# Editing a nanobody against a STAS-like domain

The target is a STAS-like domain-containing protein from Actinomycetes.

Target sequence: MSKSTRGRLVLRRHIKVVEYAGTFAENKDAAAVIRDTWLLPALKRSADEVEMDFENVEYATQSFIHAMLAKVIRTNGEWLDLITFSNCSDAVQGIIEIVVDYAQETD

Starting nanobody, numbered sequentially along the chain: EVQLVESGGGQVETGGSLRLSCQASGSVGRIRAYAWFRQRPGKEREFVATILSRVPIVTYGSSVKGRFTISRDNAKSTVYLQMNSLKPEDTAVYYCYAEMPLGESWGQGTQVTVSS

Co-folded model of the target and the binder:
């Protein structure tokens, strides 16, 4: 019996941070929009993978990255297996590493 | 002392897809980054993609950007390479690589062949 592949579609969400926060990502309200509109809903559906694309984001403040990621990581640290961060400058990578490390060490 | 075992290679036609897997064992907690490299016949190994272990920051080689996706499953100590829109130029042996503070490990490689 020929069986068609049936399963839930695994969606990969692609979020272009520059479209919300511009080339200098500092606005915490923009971070909250990304978090609450796109990131949290995608992760809560389970199996949705999320690419956070920092192309054309030259700088990001620690407060912006914290506002976007800290609650997500503290809600479920295993969600980091569903997220990737792409096209990061050295500065943005460094900030993401700091925020993720602090969020995972909270207790 | 980390061992890496690749799987998922094979033959596929142009435009097709393959998913490679690389399972790590041993001192996996020491791994700082996973990467995929490839070696075409008669050529030097070239960088394909990397993902940092603690924070999933990814980087791609220019020839594969937009077509390949690296991802991981920390619970299984496994890293993946999803290869879409394959071209004959992607024909190579693909190697999994792991970087540790005091060294590196390479897999034995898996052959990917893309026919025209």
């Amino acid at each position: 019996m020929s069986k068609s592949t049936r399963g839930r579609l695994v969606l990969r969400r692609h979020i272009k941070v520059v479209e919300y926060a511009g080339t200098f990502a500092e606005n915490k309200d923009a971070a909250a929009v990304i978090r609450d509109t796109w990131l949290l809903p995608a992760l809560k559906r389970s199996a949705d993978e999320v690419e956070m694309d920092f192309e054309n984001v030259e700088y990001a403040t620690q407060s912006f990255i914290h506002a976007m990621l800290a609650k997500v990581i503290r809600t479920n640290g295993e969600w980091l297996d569903l997220i990737t961060f792409s096209n990061c400058s050295d500065a943005v990578q460094g900030i993401i590493e700091i925020v993720v490390d602090y969020a995972q060490e909270t207790d | 002392e980390v061992q890496l075992v690749e799987s998922g290679g094979g033959q596929v036609e142009t435009g097709g897809s393959l998913r490679l897997s690389c399972q790590a064992s041993g001192s996996v907690g020491r791994i700082r980054a996973y990467a995929w490299f490839r070696q075409r016949p008669g050529k030097e190994r070239e960088f394909v993609a990397t993902i940092l272990s603690r924070v999933p920051i990814v980087t791609y080689g220019s020839s594969v950007k937009g077509r390949f996706t690296i991802s991981r499953d920390n619970a299984k100590s496994t890293v993946y390479l999803q290869m879409n829109s394959l071209k004959p130029e992607d024909t190579a042996v693909y190697y999994c690589y792991a970087e540790m503070p005091l060294g590196e490990s390479w897999g034995q490689g898996t052959q990917v062949t893309v026919s025209s």

All structures and outcomes here come from computed predictions, with no affinity measured.

## Step 1: Leu52→Lys

Problem: The binder's Leu52, in CDR2, only grazes the target's Gln93 and Glu97. What does lysine do here?

Solution: Predicted affinity is higher, and this becomes the parent sequence. Lys52 forms a salt bridge with target Glu97, probably the source of the gain. Binder Ile57 also reaches Glu97, and framework Arg72 hydrogen-bonds to the backbone of target Leu80.

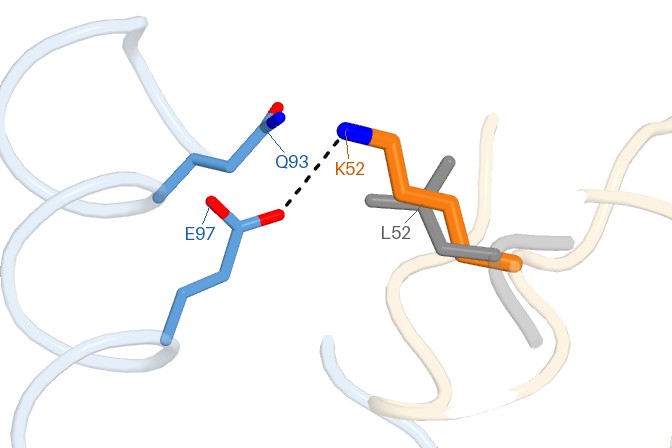
Leu52→Lys beside Gln93 and Glu97, with the old side chain gray, the new one orange and target residues blue. Dashes in these pictures mark polar contacts in a single prediction; a bond that most other predictions lack is treated as absent in the text.

## Step 2: Val58→Ile

Problem: Val58, in CDR2, rests against target Thr84 and Ser86 and makes a backbone hydrogen bond with Phe85. How does isoleucine compare?

Solution: The design ranks far lower, and valine stays. No reliable binding arrangement emerges. The extra carbon may crowd the pairing of the two backbones.

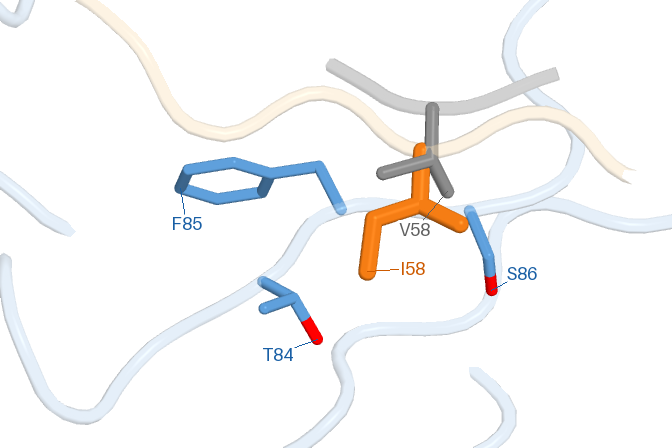
Val58→Ile with target Thr84, Phe85 and Ser86.

## Step 3: Ile57→Val

Problem: Ile57, in CDR2, lies against target Phe85, Gln93 and Glu97. What follows from shortening it?

Solution: The calculation disfavors the edit, so isoleucine remains. Val57 reaches only Gln93, and binder Pro56 loses touch with target Ile83. Isoleucine's length probably helps fill the space between the target's strand and helix.

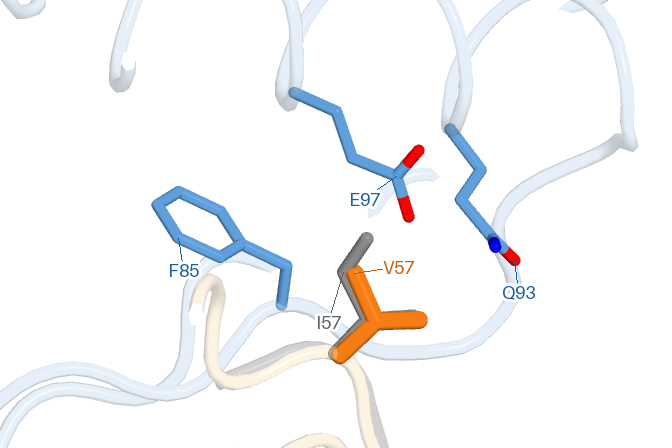
Ile57→Val with target Phe85, Gln93 and Glu97.

## Step 4: Pro56→Leu and Glu104→Ser

Problem: Pro56, in CDR2, contacts target Leu80, Ile83, Thr84 and Phe85, with a backbone hydrogen bond to Phe85. The binder's Glu104, in CDR3, has no lasting target contact. How do the edits fare together?

Solution: They are predicted to be advantageous, and both enter the parent sequence. Leu56 keeps the backbone bond and lies against Asp81 and Thr84, while Ser104 makes no stable contact. Binder Arg54 gains a hydrogen bond to target Gln104. Binder Val55, Val58 and Thr69 lose contact with target Glu97, Thr84 and Arg12, respectively. Replacing rigid proline may let the loop settle differently, but neither edit can be credited alone.

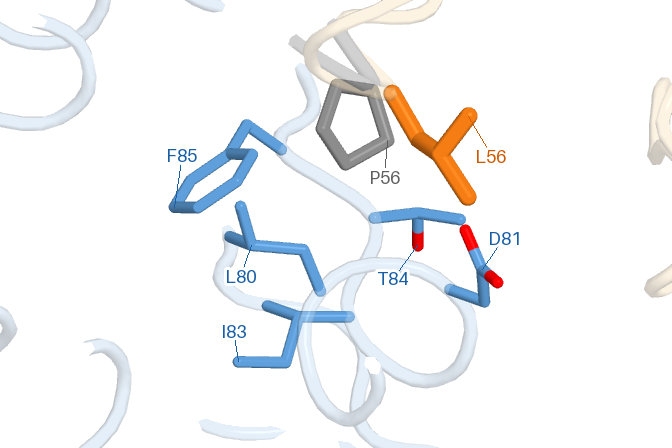
Pro56→Leu with target Leu80, Asp81, Ile83, Thr84 and Phe85.

## Step 5: Val58→Asn

Problem: Val58 now touches target Ser86 and keeps its backbone bond to Phe85. What happens with a polar amide here?

Solution: The edit is predicted to be very damaging and is dropped. The complex cannot be modelled with confidence. Asparagine favors an extended backbone less than valine does, which may undermine pairing with the target's strand.

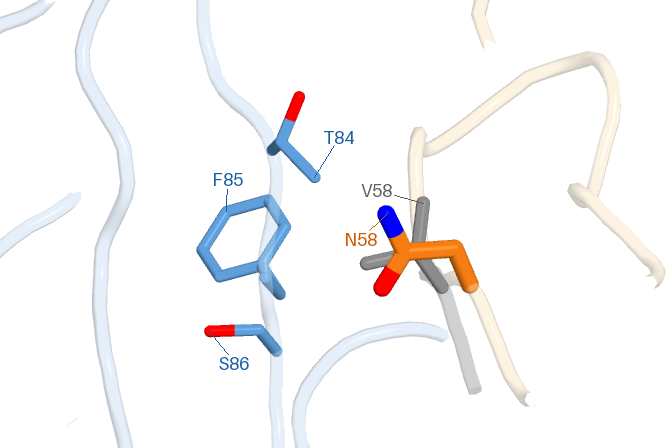
Val58→Asn with target Thr84, Phe85 and Ser86.

## Step 6: Val58→Ile

Problem: Val58 meets target Phe85 and Ser86 in a parent that now carries Leu56 and Ser104. How does isoleucine fare in this setting?

Solution: It ranks lower, though less severely than in step 2, and is not kept. Ile58 retains the backbone bond but touches Thr84 instead of Ser86, while binder Ile57 gains target Ile96. These contacts do not clearly explain the decline.

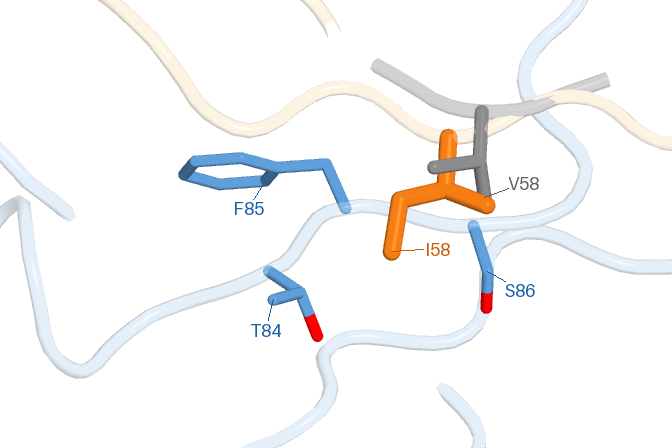
Val58→Ile beside target Thr84, Phe85 and Ser86.

## Step 7: Leu56→Met and Ile57→Gln

Problem: Leu56 touches target Asp81 and Thr84 and bonds to the Phe85 backbone. Ile57 contacts Phe85, Gln93 and Glu97. What do two flexible, unbranched side chains do?

Solution: Predicted affinity is much lower, and the parent stands. The nanobody docks differently, with neither new residue holding a target contact. Losing isoleucine's hydrophobic bulk could contribute, but the two effects cannot be separated.

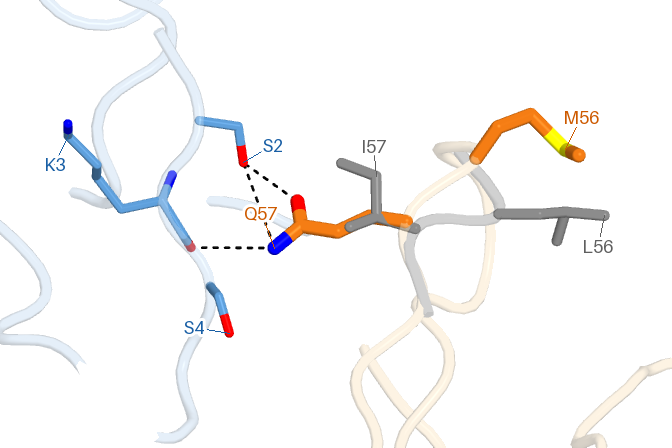
Leu56→Met and Ile57→Gln with target Ser2, Lys3 and Ser4.

## Step 8: Val55→Thr

Problem: Val55, in CDR2, nestles against target Phe85 and Val100. What is the effect of swapping a methyl for a hydroxyl?

Solution: The swap is predicted to strongly destabilize the complex and is discarded. The binder's placement becomes uncertain. Threonine has nearly valine's shape, so the likely cost is putting a polar group against a hydrophobic patch.

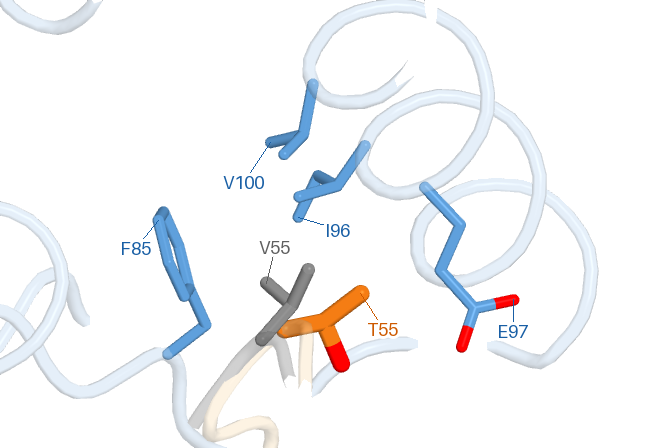
Val55→Thr with target Phe85, Ile96, Glu97 and Val100.

## Step 9: Ala33→Ser

Problem: Ala33, in CDR1, makes no consistent contact with the target. What does adding a hydroxyl do?

Solution: The edit is predicted to be tolerated, ranking about level with the parent, and is not adopted. Ser33 also stays clear of the target. Framework Lys65 loses its hydrogen bond to target Asn87, suggesting that this bond contributes little.

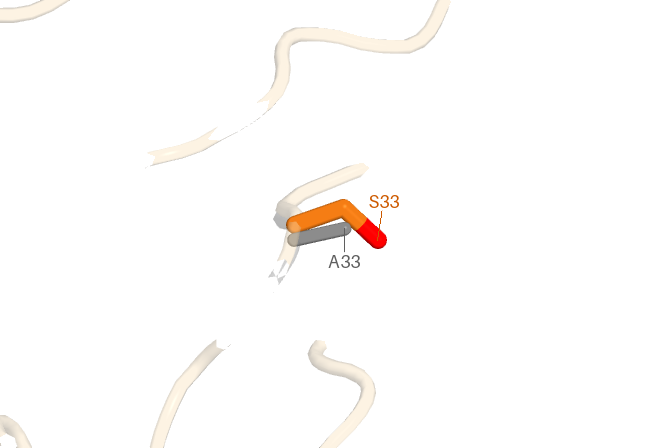
The site of Ala33→Ser, with no target residue near enough to draw.

## Step 10: Leu56→Trp and Ile57→Tyr

Problem: Leu56 sits by target Asp81, Thr84 and Phe85, and Ile57 by Phe85, Gln93 and Glu97. How do aromatic rings compare?

Solution: The calculation strongly disfavors the pair, and neither is retained. It finds no dependable arrangement for the complex. The rings may be too bulky beside the target's strand, though either one could be responsible.

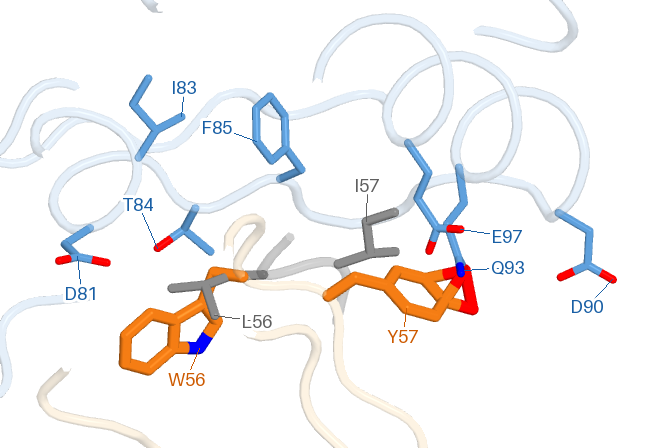
Leu56→Trp and Ile57→Tyr with target Asp81, Thr84, Phe85, Gln93 and Glu97.

## Step 11: Arg54→Asp and Leu56→Tyr

Problem: Arg54, in CDR2, forms a salt bridge with target Asp101 and a hydrogen bond with target Gln104. Leu56 adjoins Asp81, Thr84 and Phe85. What comes of a charge reversal plus a ring?

Solution: This variant ranks far below the parent and is set aside. No trustworthy complex is predicted. Aspartate would plausibly repel Asp101, but tyrosine may share the blame.

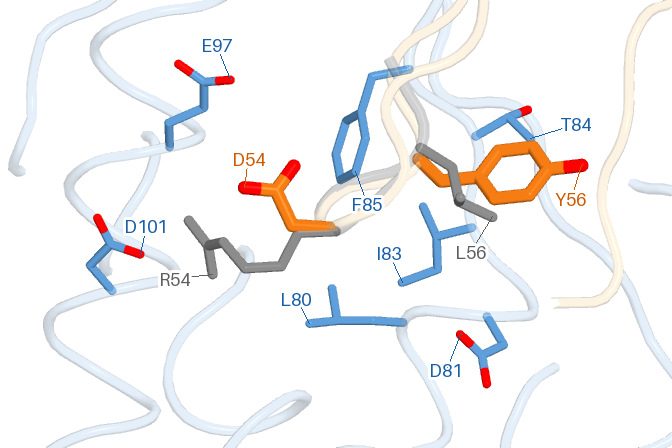
Arg54→Asp and Leu56→Tyr with target Asp81, Thr84, Phe85, Glu97 and Asp101.

## Step 12: Arg54→Gly

Problem: Arg54 reaches target Asp101 and Gln104. What happens without its side chain?

Solution: Predicted affinity falls, so arginine stays. Gly54 has no lasting target contact, although binder Val58 regains Thr84. The missing salt bridge and hydrogen bond probably account for the drop.

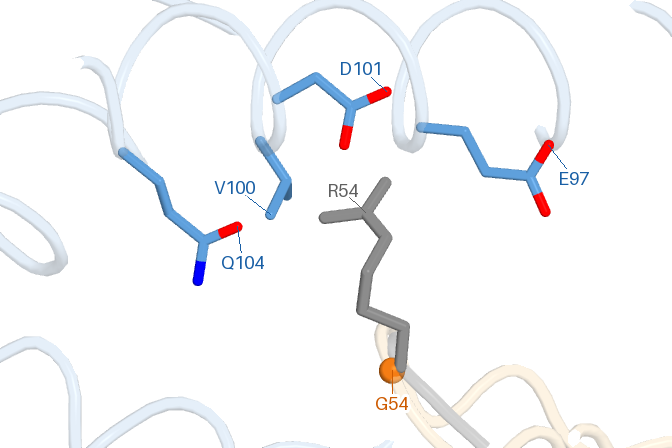
Arg54→Gly with target Glu97, Val100, Asp101 and Gln104.

## Step 13: Thr59→Ser

Problem: Thr59, in CDR2, just brushes target Gln93. What does removing its methyl do?

Solution: The ranking is essentially unchanged, and the parent keeps threonine. Ser59 makes no persistent target contact, so the light touch on Gln93 appears dispensable.

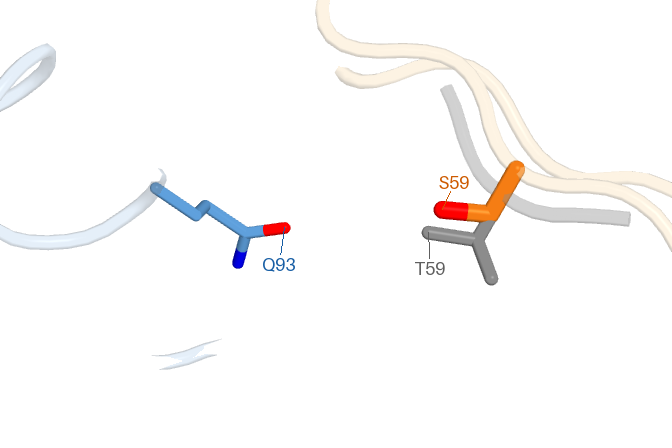
Thr59→Ser with target Gln93.

## Step 14: Val58→Ser

Problem: Val58 lies along the target's strand at Phe85 and Ser86. How does a smaller, polar residue fare?

Solution: Serine is predicted to be highly damaging and is not carried forward. The binding geometry is left unresolved. Taken with asparagine and isoleucine, this suggests that the site prefers both valine's branched, nonpolar character and its size.

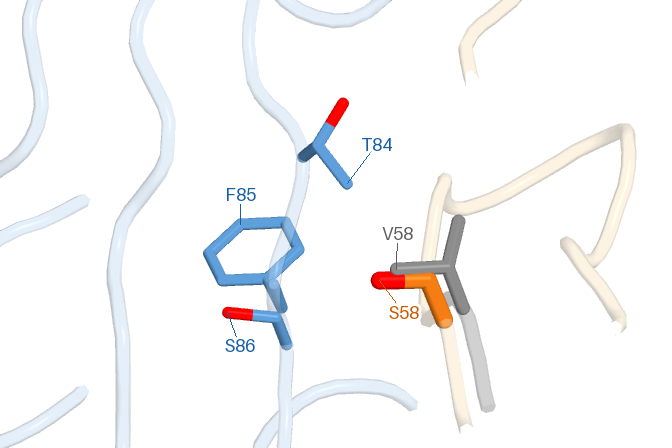
Val58→Ser with target Thr84, Phe85 and Ser86.

## Step 15: Lys52→Gln

Problem: Lys52 forms a salt bridge with target Glu97. What does a neutral, polar side chain do instead?

Solution: The design ranks lower, and lysine remains. Gln52 only skims Gln93 and Glu97, as leucine did, and binder Arg54 loses its bond to target Gln104. Positive charge, more than polarity alone, seems to be what helps here.

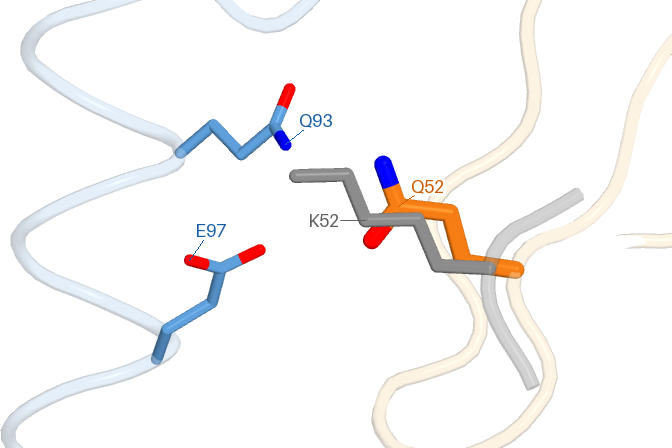
Lys52→Gln with target Gln93 and Glu97.

## Step 16: Val58→Ala and Thr59→Ile

Problem: Val58 contacts target Phe85 and Ser86, while Thr59 lightly touches Gln93. What results from shrinking one and enlarging the other?

Solution: The pair is predicted to destabilize the complex severely, and the parent is unchanged. No convincing docked structure appears. Losing valine is a plausible cause, given the other edits at 58, but Ile59 is not tested alone.

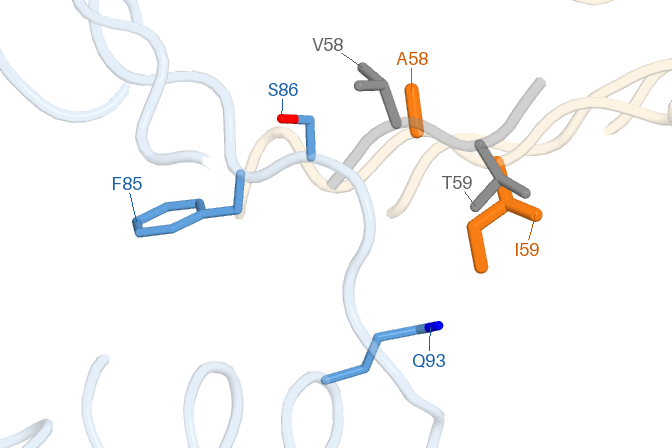
Val58→Ala and Thr59→Ile with target Phe85, Ser86 and Gln93.

## Step 17: Arg54→Tyr

Problem: Arg54 pairs with target Asp101 and hydrogen-bonds to target Gln104. How does tyrosine compare?

Solution: It is heavily disfavored by the calculation and is dropped. The binder has no well-defined placement. Glycine also gives up the salt bridge yet costs less, so the rigid ring may add a problem of fit.

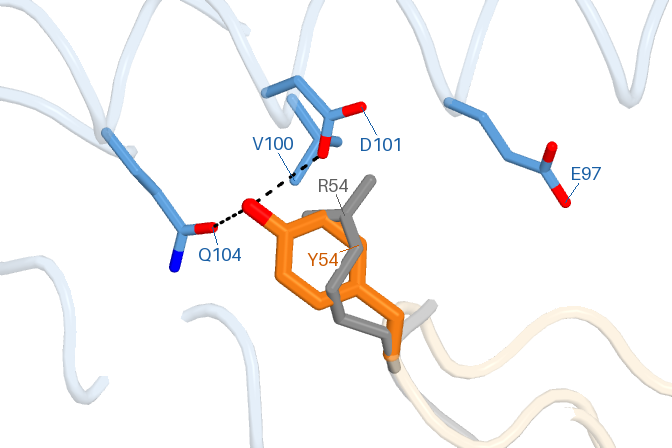
Arg54→Tyr with target Glu97, Val100, Asp101 and Gln104.

## Step 18: Leu56→Lys

Problem: Leu56 leans on target Asp81 and Thr84, with its backbone bonded to Phe85. What does a positive charge do here?

Solution: Predicted affinity rises, and the edit is kept. Lys56 preserves the Phe85 bond, lies against Asp81 and Ile83, hydrogen-bonds to the Asp81 backbone and forms a salt bridge with target Glu49. Binder Lys52 adds side-chain packing with Glu97, Ile57 reaches Ile96, and Val58 regains Thr84. Lysine probably suits the site because its carbon chain can pack while its tip reaches an acidic partner.

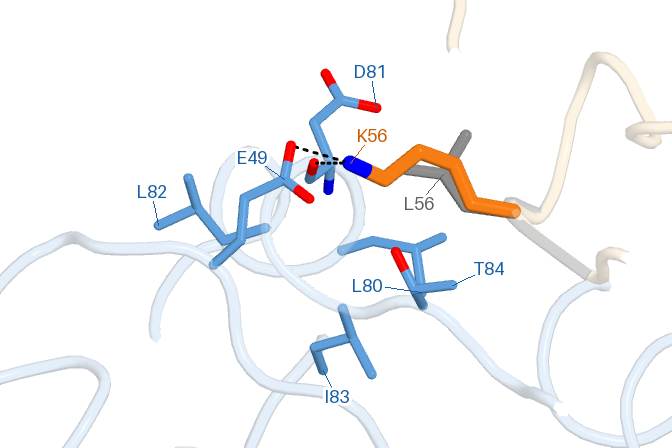
Leu56→Lys with target Glu49, Leu80, Asp81, Ile83 and Thr84.

## What this target wants from a binder

The best design overall carries Leu52→Lys, Pro56→Lys and Glu104→Ser. It ranks far higher than the start, and its interface is predicted with moderate confidence.

Final sequence: EVQLVESGGGQVETGGSLRLSCQASGSVGRIRAYAWFRQRPGKEREFVATIKSRVKIVTYGSSVKGRFTISRDNAKSTVYLQMNSLKPEDTAVYYCYAEMPLGSSWGQGTQVTVSS

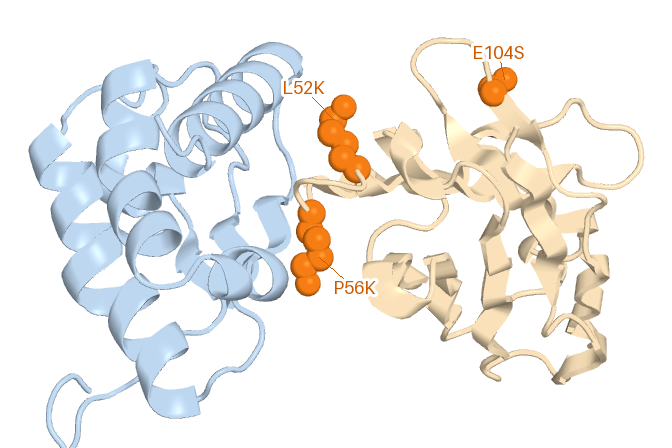
The final complex, with the target pale blue, the binder pale orange and side chains that differ from the start as orange spheres.

The predictions favor an interface carried by CDR2, with binder positions 56 and 58 making backbone hydrogen bonds to the target's strand at Phe85. The center calls for closely fitted hydrophobic side chains: binder Val55 against target Phe85 and Val100, Ile57 against Phe85 and the helix at Gln93, Ile96 and Glu97, and Val58 against Thr84 and Ser86.

Around that center, the predictions favor long, positive side chains facing the target's acids: binder Lys52 with Glu97, Arg54 with Asp101, and Lys56 with Glu49. Serine at binder position 33 or 59 makes little difference.

The calculation argues against removing the charge at 52 or 54, putting a polar group at 55, shortening 57 or replacing Val58, even with isoleucine. Aromatic rings in this loop also fare poorly, although only the one at 54 is tested on its own.